# Antibody Fv variants against a Pseudanabaena MerR family regulator

An arginine on one helix is the landmark of this site on the target, a MerR family transcriptional regulator from an unclassified Pseudanabaena. The target sequence may represent a single domain of the protein. All structures and binding outcomes here are computational predictions, not measurements.

Target: MCTKRDLERKFGIADTTVVRTLKACGLSTRKRRYTAEEVRQFEAARQLFKAGYSVSDVQRYFSLKEVSTDVSYYLQQETD

Starting Fv: VH: QVQLQQPGAELVKPGASVKLSCKASGYTFTNYYIHWVKQRPGHGLEWIGEINPKKGKINYNEKIQKKATLTADKSSSTAFMQLSSLTSEDSAVYYCARSGPLDPFDVWGAGTTVTVSS VL: DILLTQSPAILSVSPGERVSFSCRASQSVYRSLHWYQQRTNGSPRLLIKYANTLASGIPSRFSGSGSGTDFTLSINSVESEDIANYYCQQSSSSTFTFGSGTKLEIK

Backbone model:
């Protein structure tokens, strides 16, 4: 179980970025602790943001996909 | 064969409503968004909205007077758009299209031509 | 809403020439900019996704570039089958928008 502060430390990001990422995953921002599965969803969202996907893209991803955290297909987009 | 099937034409009177269908085949209907796009002659393409057929959640284009109501039927793999209070400005071709979770519109229907005339 | 400005409205070129289409966004859309072709009496067809990735089945003469606010679609050697309207579309915001389109004509 992770708190929001644990997520800040684990990912090296500000509290506002933690909240934004939780919203994009469709996770409640009012929970004090998050499960390992929720943390995996959070990590998948961070990977998509790092690959250049928008908040809207990530929100659509999690709204359509269930709790899938395997985003490797979408991380292979052309970078040149 | 992935397809979105739309009826070719609808002729309707001003003030009436019409319900347009978009039948999906060749893929798992609930794994893709269905979008609706309007095209009037001389006006290009206009996004109307999207529906998540798994959850039924809808996102409409906020800048357009709300004319459309989107629904989806999972059992028939069919999306619907009802257009209400029709005027001549609603005469257009209406496309449905699908998008994957992080993909743009990769499959389009042939479009339904709606003609509003008295 | 994010405005996508395509100019010019019409491009007229000879077969075999290189042509480029411009799309400018009113604010950054990051990489979430896509290109479609629509032939007369046809449905739109996805050409380029996420600025520079060819969609499945699209000939390699098509390419895309840009990020942020300025995007370009190019055809390196125009063929007669490329006569169509070309639209850009953004998915960066919750409301998707299309550009006004550029018509490609062959002289």
């Amino acid at each position: 179980m992770c708190t929001k502060r644990d997520l800040e430390r684990k990912f090296g990001i500000a509290d506002t970025t933690v909240v934004r990422t939780l919203k994009a995953c469709g996770l409640s921002t009012r929970k004090r602790r998050y499960t390992a599965e929720e943390v995996r969803q959070f990590e998948a969202a961070r990977q998509l943001f790092k690959a250049g996907y928008s908040v809207s893209d990530v929100q659509r991803y999690f709204s359509l996909k269930e709790v899938s955290t395997d985003v490797s297909y979408y991380l292979q987009q052309e970078t040149d | 064969q992935v397809q979105l099937q739309q009826p070719g034409a609808e002729l309707v009177k001003p003030g009436a409503s019409v319900k347009l269908s978009c039948k999906a085949s060749g893929y798992t209907f609930t794994n893709y968004y269905i979008h609706w796009v309007k095209q009037r002659p001389g006006h290009g393409l206009e996004w109307i909205g999207e529906i998540n057929p798994k959850k039924g959640k809808i996102n409409y284009n906020e800048k357009i007077q709300k004319k459309a109501t989107l629904t989806a039927d999972k059992s028939s793999s069919t999306a619907f758009m009802q257009l209400s209070s029709l005027t001549s400005e609603d005469s257009a071709v209406y496309y449905c299209a699908r998008s994957g979770p992080l993909d743009p519109f990769d499959v389009w229907g042939a479009g339904t031509t709606v003609t509003v005339s008295s | 809403d994010i405005l996508l400005t395509q100019s010019p409205a019409i491009l007229s070129v000879s077969p075999g020439e290189r042509v480029s289409f411009s799309c400018r966004a009113s604010q950054s859309v990051y990489r979430s900019l896509h290109w479609y072709q629509q032939r007369t009496n046809g449905s739109p067809r996805l050409l380029i996704k996420y600025a520079n990735t060819l969609a499945s089945g699209i000939p390699s003469r098509f390419s895309g570039s840009g990020s942020g606010t300025d995007f370009t679609l190019s055809i390196n050697s125009v063929e007669s089958e490329d006569i169509a309207n070309y639209y850009c579309q953004q998915s960066s915001s919750s409301t998707f928008t299309f550009g006004s389109g550029t018509k490609l004509e062959i002289k």

Numbering runs sequentially along each chain, without an antibody numbering scheme. Binder residues are labelled heavy-chain or light-chain.

In the starting model, the target's Arg60 forms a salt bridge with heavy-chain Glu50 and lies against heavy-chain Tyr33 and light-chain Phe96. Nearby, heavy-chain Pro101 and Leu102 cover a largely hydrophobic patch. Each variant is built on the incumbent, the best design so far, and compared with it.

Variant 1. With heavy-chain Lys54 to Leu and light-chain Lys49 to Thr, predicted binding stays about where it was. Position 54, in CDR-H2, trades a hydrogen bond to the backbone of the target's Leu64 for nonpolar contact with Leu64 and Lys65. Light-chain position 49, in the framework, gives up only a glancing contact with the target's Gln77. The new packing may offset the lost bond, and the incumbent stays.

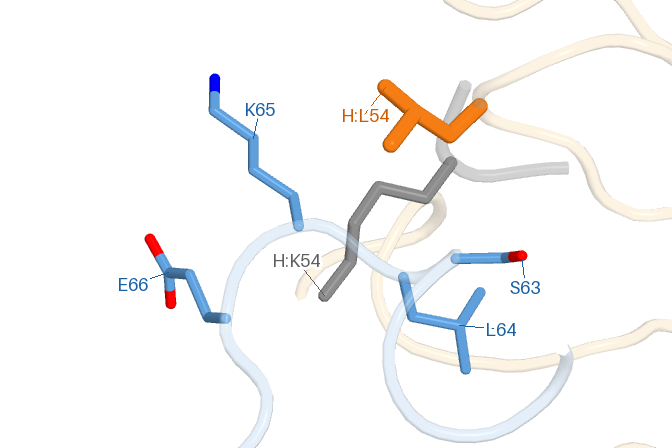
Heavy-chain Lys54 to Leu beside the target's Ser63, Leu64, Lys65 and Glu66, with the old side chain gray, the new one orange and target residues blue. Here and below, any dashes link polar atoms that lie close in one sampled model; the text follows the consensus of the predictions, so the two can differ.

Variant 2. The variant with heavy-chain Asn31 to Tyr and light-chain Ser94 to Gln roughly matches the incumbent in modelled binding. Heavy-chain Asn31 only brushes the target's Leu64, whereas the larger tyrosine reaches Glu66, which also gains a salt bridge from heavy-chain Lys54. Light-chain position 94, in CDR-L3, loses its backbone hydrogen bond to the target's Arg60. Gains and losses appear to cancel, and neither edit is kept.

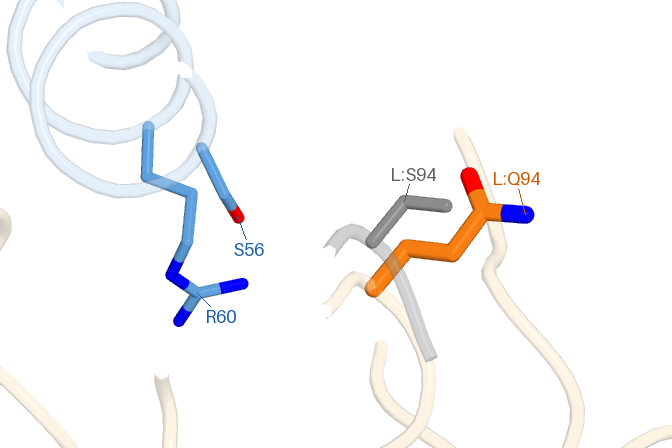
Light-chain Ser94 to Gln, with the target's Ser56 and Arg60.

Variant 3. Grafting light-chain Lys49 to Arg and Ser93 to Met onto the incumbent leaves its predicted grip essentially unchanged. The arginine goes beyond the lysine's faint contact with the target's Gln77, lying against Tyr73 and hydrogen bonding to it. Light-chain Met93, however, lacks the serine's backbone hydrogen bonds to the target's Ser56 and Arg60. One edit may pay for the other, and both are dropped.

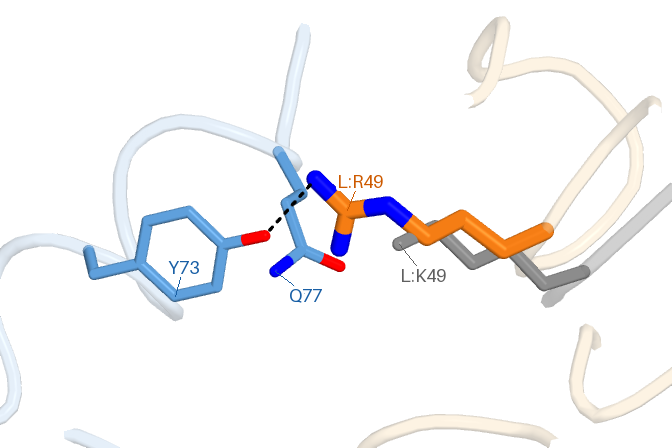
Light-chain Lys49 to Arg, with the target's Tyr73 and Gln77.

Variant 4. For heavy-chain Tyr32 to Phe with light-chain Ser93 to Gly, computed binding holds about level. Either ring at position 32 just grazes the target's Leu64, so the hydroxyl seems to matter little. With glycine at 93, the CDR-L3 backbone loses hydrogen bonds to the target's Ser54, Ser56 and Arg60. The contacts do not explain why this costs so little. The incumbent stands.

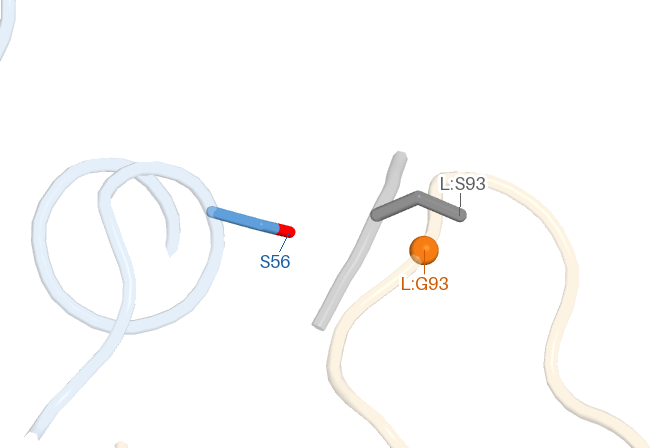
Light-chain Ser93 to Gly, with the target's Ser56.

Variant 5. The light-chain Arg31 to Ile variant outperforms the incumbent in predicted binding. Both side chains rest on the target's Gly52, in a loop facing CDR-L1, and light-chain Ser91 now gains a hydrogen bond to the target's Asp57. A glycine leaves its backbone open to close approach, and a compact, branched hydrophobe plausibly covers that surface better than a long, flexible, charged chain. This variant becomes the incumbent.

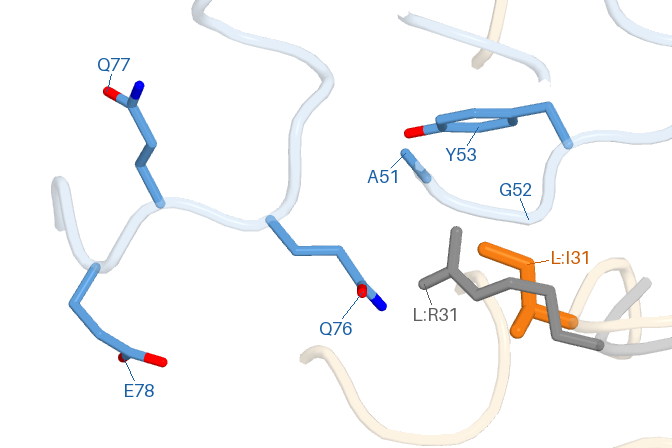
Light-chain Arg31 to Ile, with the target's Ala51, Gly52, Tyr53 and Gln76 to Glu78.

Variant 6. Adding heavy-chain Tyr33 to Leu and light-chain Ser92 to Ala improves the modelled grip. The leucine, in CDR-H1, keeps the tyrosine's packing against the target's Arg60 and Leu64 but cannot hydrogen bond to the Arg60 backbone. Light-chain position 92 loses its backbone bond to the target's Ser54, while the backbone of neighbouring Ser91 picks up the target's Ser54 and Ser56. Smaller side chains may let the loops settle more snugly, though neither edit can be credited alone. Both are carried forward.

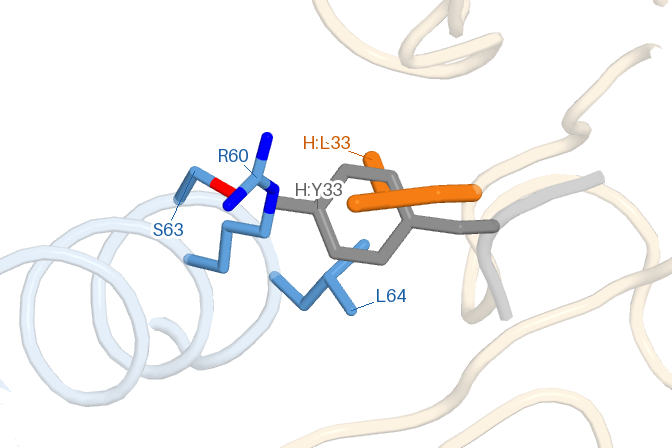
Heavy-chain Tyr33 to Leu, with the target's Arg60, Ser63 and Leu64.

Variant 7. With heavy-chain Leu33 to Tyr and light-chain Phe96 to Pro, predicted binding gets worse. The tyrosine recovers its hydrogen bond to the backbone of the target's Arg60. Proline makes no lasting contact where the phenylalanine lay against that arginine, and heavy-chain Glu50 also stops packing there. Arginine's flat guanidinium and aliphatic stem suit a nonpolar neighbour, so losing one is a likely cost, although the reversion may contribute. The incumbent stays.

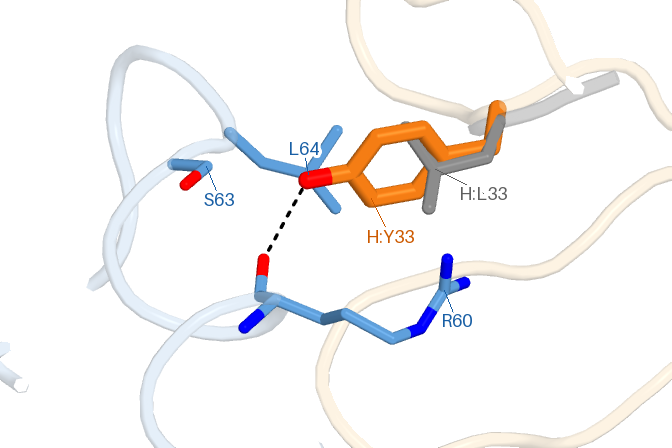
Heavy-chain Leu33 to Tyr, with the target's Arg60, Ser63 and Leu64.

Variant 8. The variant with heavy-chain Asp103 to Thr and light-chain Tyr30 to Gln is predicted to bind better than the incumbent. Light-chain Tyr30 leans on the target's Ser54, whereas glutamine lies against Gly52 and hydrogen bonds to its backbone, a natural role for an amide. Heavy-chain position 103 has no stable target contact in either form. Removing its charge could still affect CDR-H3, where Pro101 shifts from the target's Lys65 to Val67. The credit cannot be divided, and both edits join the incumbent.

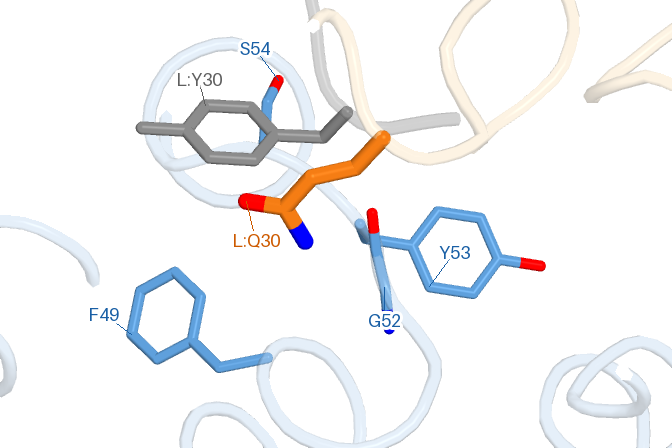
Light-chain Tyr30 to Gln, with the target's Phe49, Gly52, Tyr53 and Ser54.

Variant 9. Introducing light-chain Thr53 to Tyr and Phe96 to Met makes little difference to the computed grip. The tyrosine, in CDR-L2, packs against the target's Gln77, which threonine hardly reaches. Methionine takes over the phenylalanine's contact with the target's Arg60, and the CDR-L3 backbone bonds to the target's Ser56 change hands. The extra contact at the rim brings no evident benefit, and the pair is set aside.

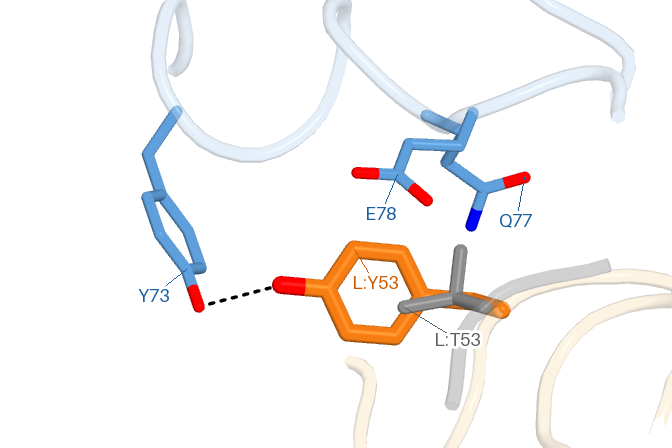
Light-chain Thr53 to Tyr, with the target's Tyr73, Gln77 and Glu78.

Variant 10. For light-chain Ser94 to Asp, expected binding remains about the same. An acid near the target's Arg60 could in principle form a salt bridge, but none appears. Aspartate simply keeps serine's hydrogen bond to Arg60, made through the binder's backbone, which suggests that the side chain has little to do here. The edit is not kept.

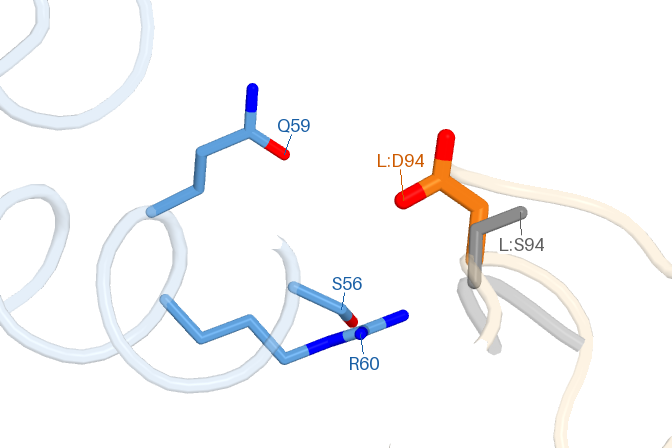
Light-chain Ser94 to Asp, with the target's Ser56, Gln59 and Arg60.

Variant 11. The variant with heavy-chain Pro101 to Phe and light-chain Ser91 to Arg falls far below the incumbent in predicted binding. In the incumbent, the proline nestles against the target's Tyr61, Leu64 and Val67, and the serine hydrogen bonds to Asp57 and, through its backbone, to Ser54 and Ser56. The variant cannot be placed reliably on the target, so its contacts are unknown. Both edits put bulk into closely fitted positions, making crowding a reasonable guess, and either could be responsible. Both are discarded.

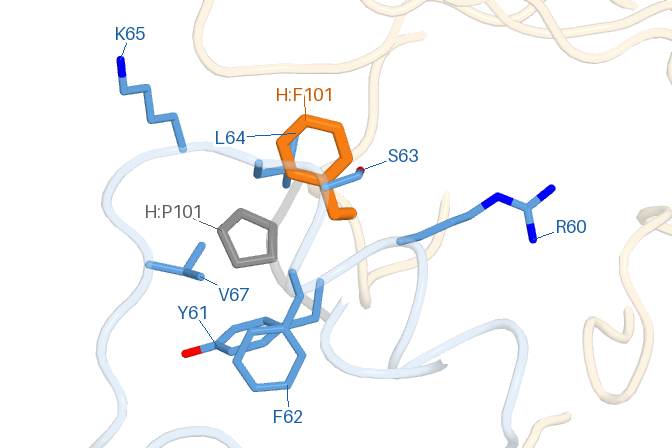
Heavy-chain Pro101 to Phe, laid onto the earlier design's pose, with the target's Arg60 to Lys65 and Val67.

Variant 12. Grafting light-chain Ser94 to Asn and Phe96 to Asn onto the incumbent loosens its predicted grip. Light-chain Asn94 keeps the backbone bond to the target's Arg60 and adds hydrogen bonds to Ser56. The short, polar light-chain Asn96 only skims Arg60, and heavy-chain Glu50 again loses its packing there. The echo of variant 7 suggests that new hydrogen bonds do not make up for uncovering the arginine. The incumbent is retained.

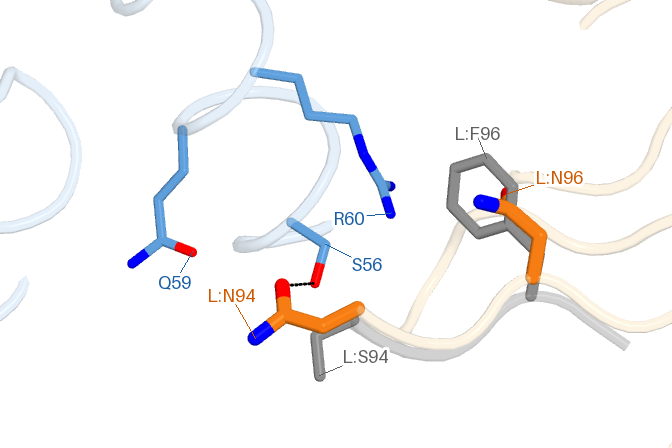
Light-chain Ser94 to Asn and Phe96 to Asn, with the target's Ser56, Gln59 and Arg60.

Variant 13. With heavy-chain Leu102 to His and light-chain Thr53 to Ser, modelled binding gets far worse. The leucine, in CDR-H3, sits among the target's Leu48, Tyr53, Asp57, Tyr61 and Tyr74. Histidine leaves most of that pocket and lies against Tyr73 and Tyr74, while light-chain Tyr50 loses its hydrogen bond to the target's Asp57. Light-chain position 53 is marginal with either residue, so the likelier cause is a polar ring that suits the hydrophobic pocket poorly. Neither edit is kept.

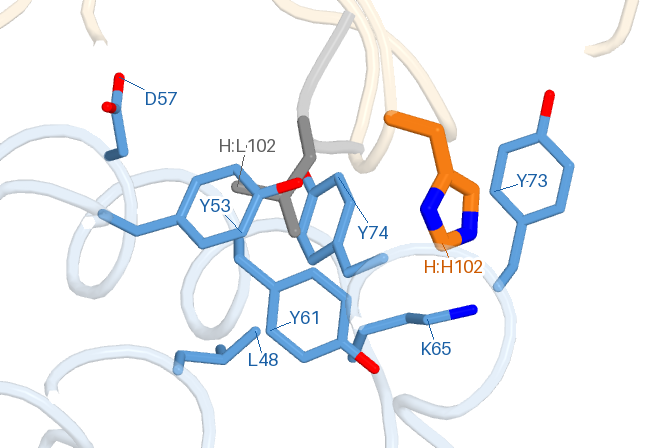
Heavy-chain Leu102 to His, with the target's Leu48, Tyr53, Asp57, Tyr61, Lys65, Tyr73 and Tyr74.

Variant 14. The variant with light-chain Phe96 to Met alone is on a par with the incumbent in computed binding. Methionine maintains the packing on the target's Arg60, with the same reshuffling of CDR-L3 backbone bonds as in variant 9. Taken with the proline and asparagine variants, this suggests that the position needs nonpolar reach, with aromaticity optional. The incumbent keeps its phenylalanine.

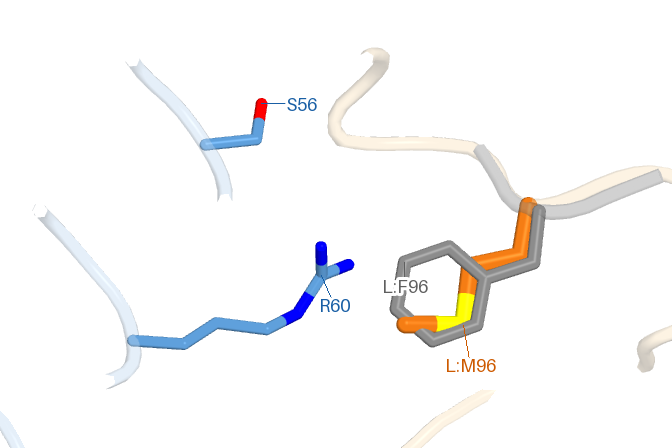
Light-chain Phe96 to Met, with the target's Ser56 and Arg60.

Variant 15. Adding heavy-chain Leu33 to Phe and light-chain Ala92 to Tyr weakens the predicted grip. Phenylalanine meets the target's Arg60 and Leu64, just as leucine does. The tyrosine turns alanine's faint contact into packing and a backbone hydrogen bond with the target's Ser54, but light-chain Ser91 and Ser93 lose their backbone bonds to the target's Ser56. Bulk at either position may unsettle the fit, and the incumbent stays.

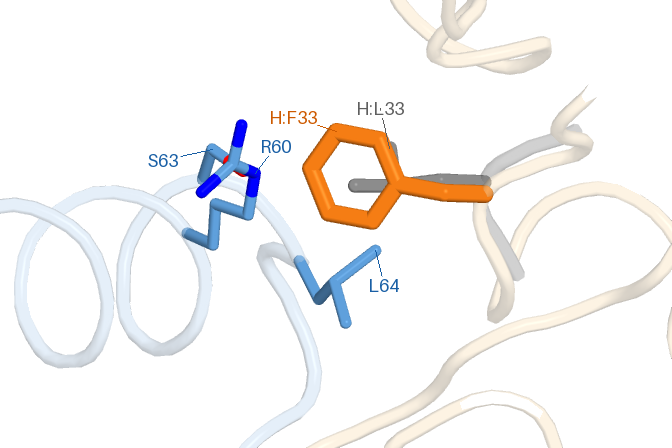
Heavy-chain Leu33 to Phe, with the target's Arg60, Ser63 and Leu64.

The best design overall is variant 8, which has a confidently modelled interface and is predicted to bind far better than the start. It carries heavy-chain Tyr33 to Leu and Asp103 to Thr, and light-chain Tyr30 to Gln, Arg31 to Ile and Ser92 to Ala.

Final Fv: VH: QVQLQQPGAELVKPGASVKLSCKASGYTFTNYLIHWVKQRPGHGLEWIGEINPKKGKINYNEKIQKKATLTADKSSSTAFMQLSSLTSEDSAVYYCARSGPLTPFDVWGAGTTVTVSS VL: DILLTQSPAILSVSPGERVSFSCRASQSVQISLHWYQQRTNGSPRLLIKYANTLASGIPSRFSGSGSGTDFTLSINSVESEDIANYYCQQSASSTFTFGSGTKLEIK

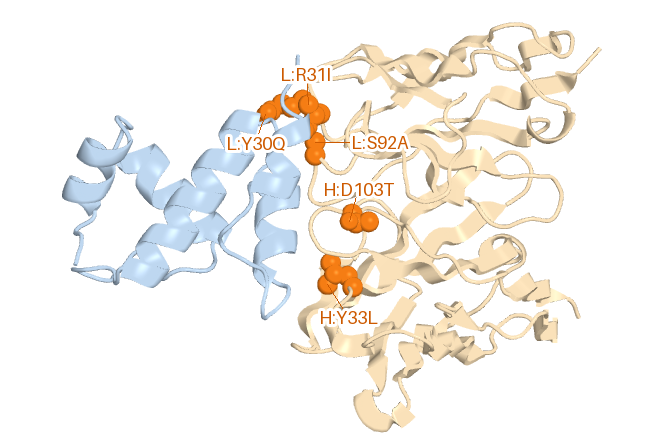
The whole final complex, with the target pale blue, the binder pale orange and side chains that differ from the start as orange spheres.

Against this target, the predictions favor a hydrophobic CDR-H3 tip, with heavy-chain Leu102 in the pocket lined by the target's Leu48, Tyr53, Tyr61 and Tyr74, and compact Pro101 beside it. Around the target's Arg60, they favor keeping the heavy-chain Glu50 salt bridge, with leucine at heavy-chain 33 and phenylalanine or methionine at light-chain 96. At the target's Gly52 loop they favor isoleucine at light-chain 31, the only gain traced to a single edit, and possibly an amide at 30. Small residues at light-chain 91 and 92 appear to suit the target's Ser54 to Asp57 stretch, while light-chain 93 and 94 are more forgiving.

On the evidence of paired edits, the predictions argue against a polar residue at heavy-chain 102, a short side chain at light-chain 96, and added bulk at heavy-chain 33 and 101 or light-chain 91 and 92. Extra rim contacts with the target's Glu66, Tyr73 or Gln77 bring no net predicted gain in the combinations tried.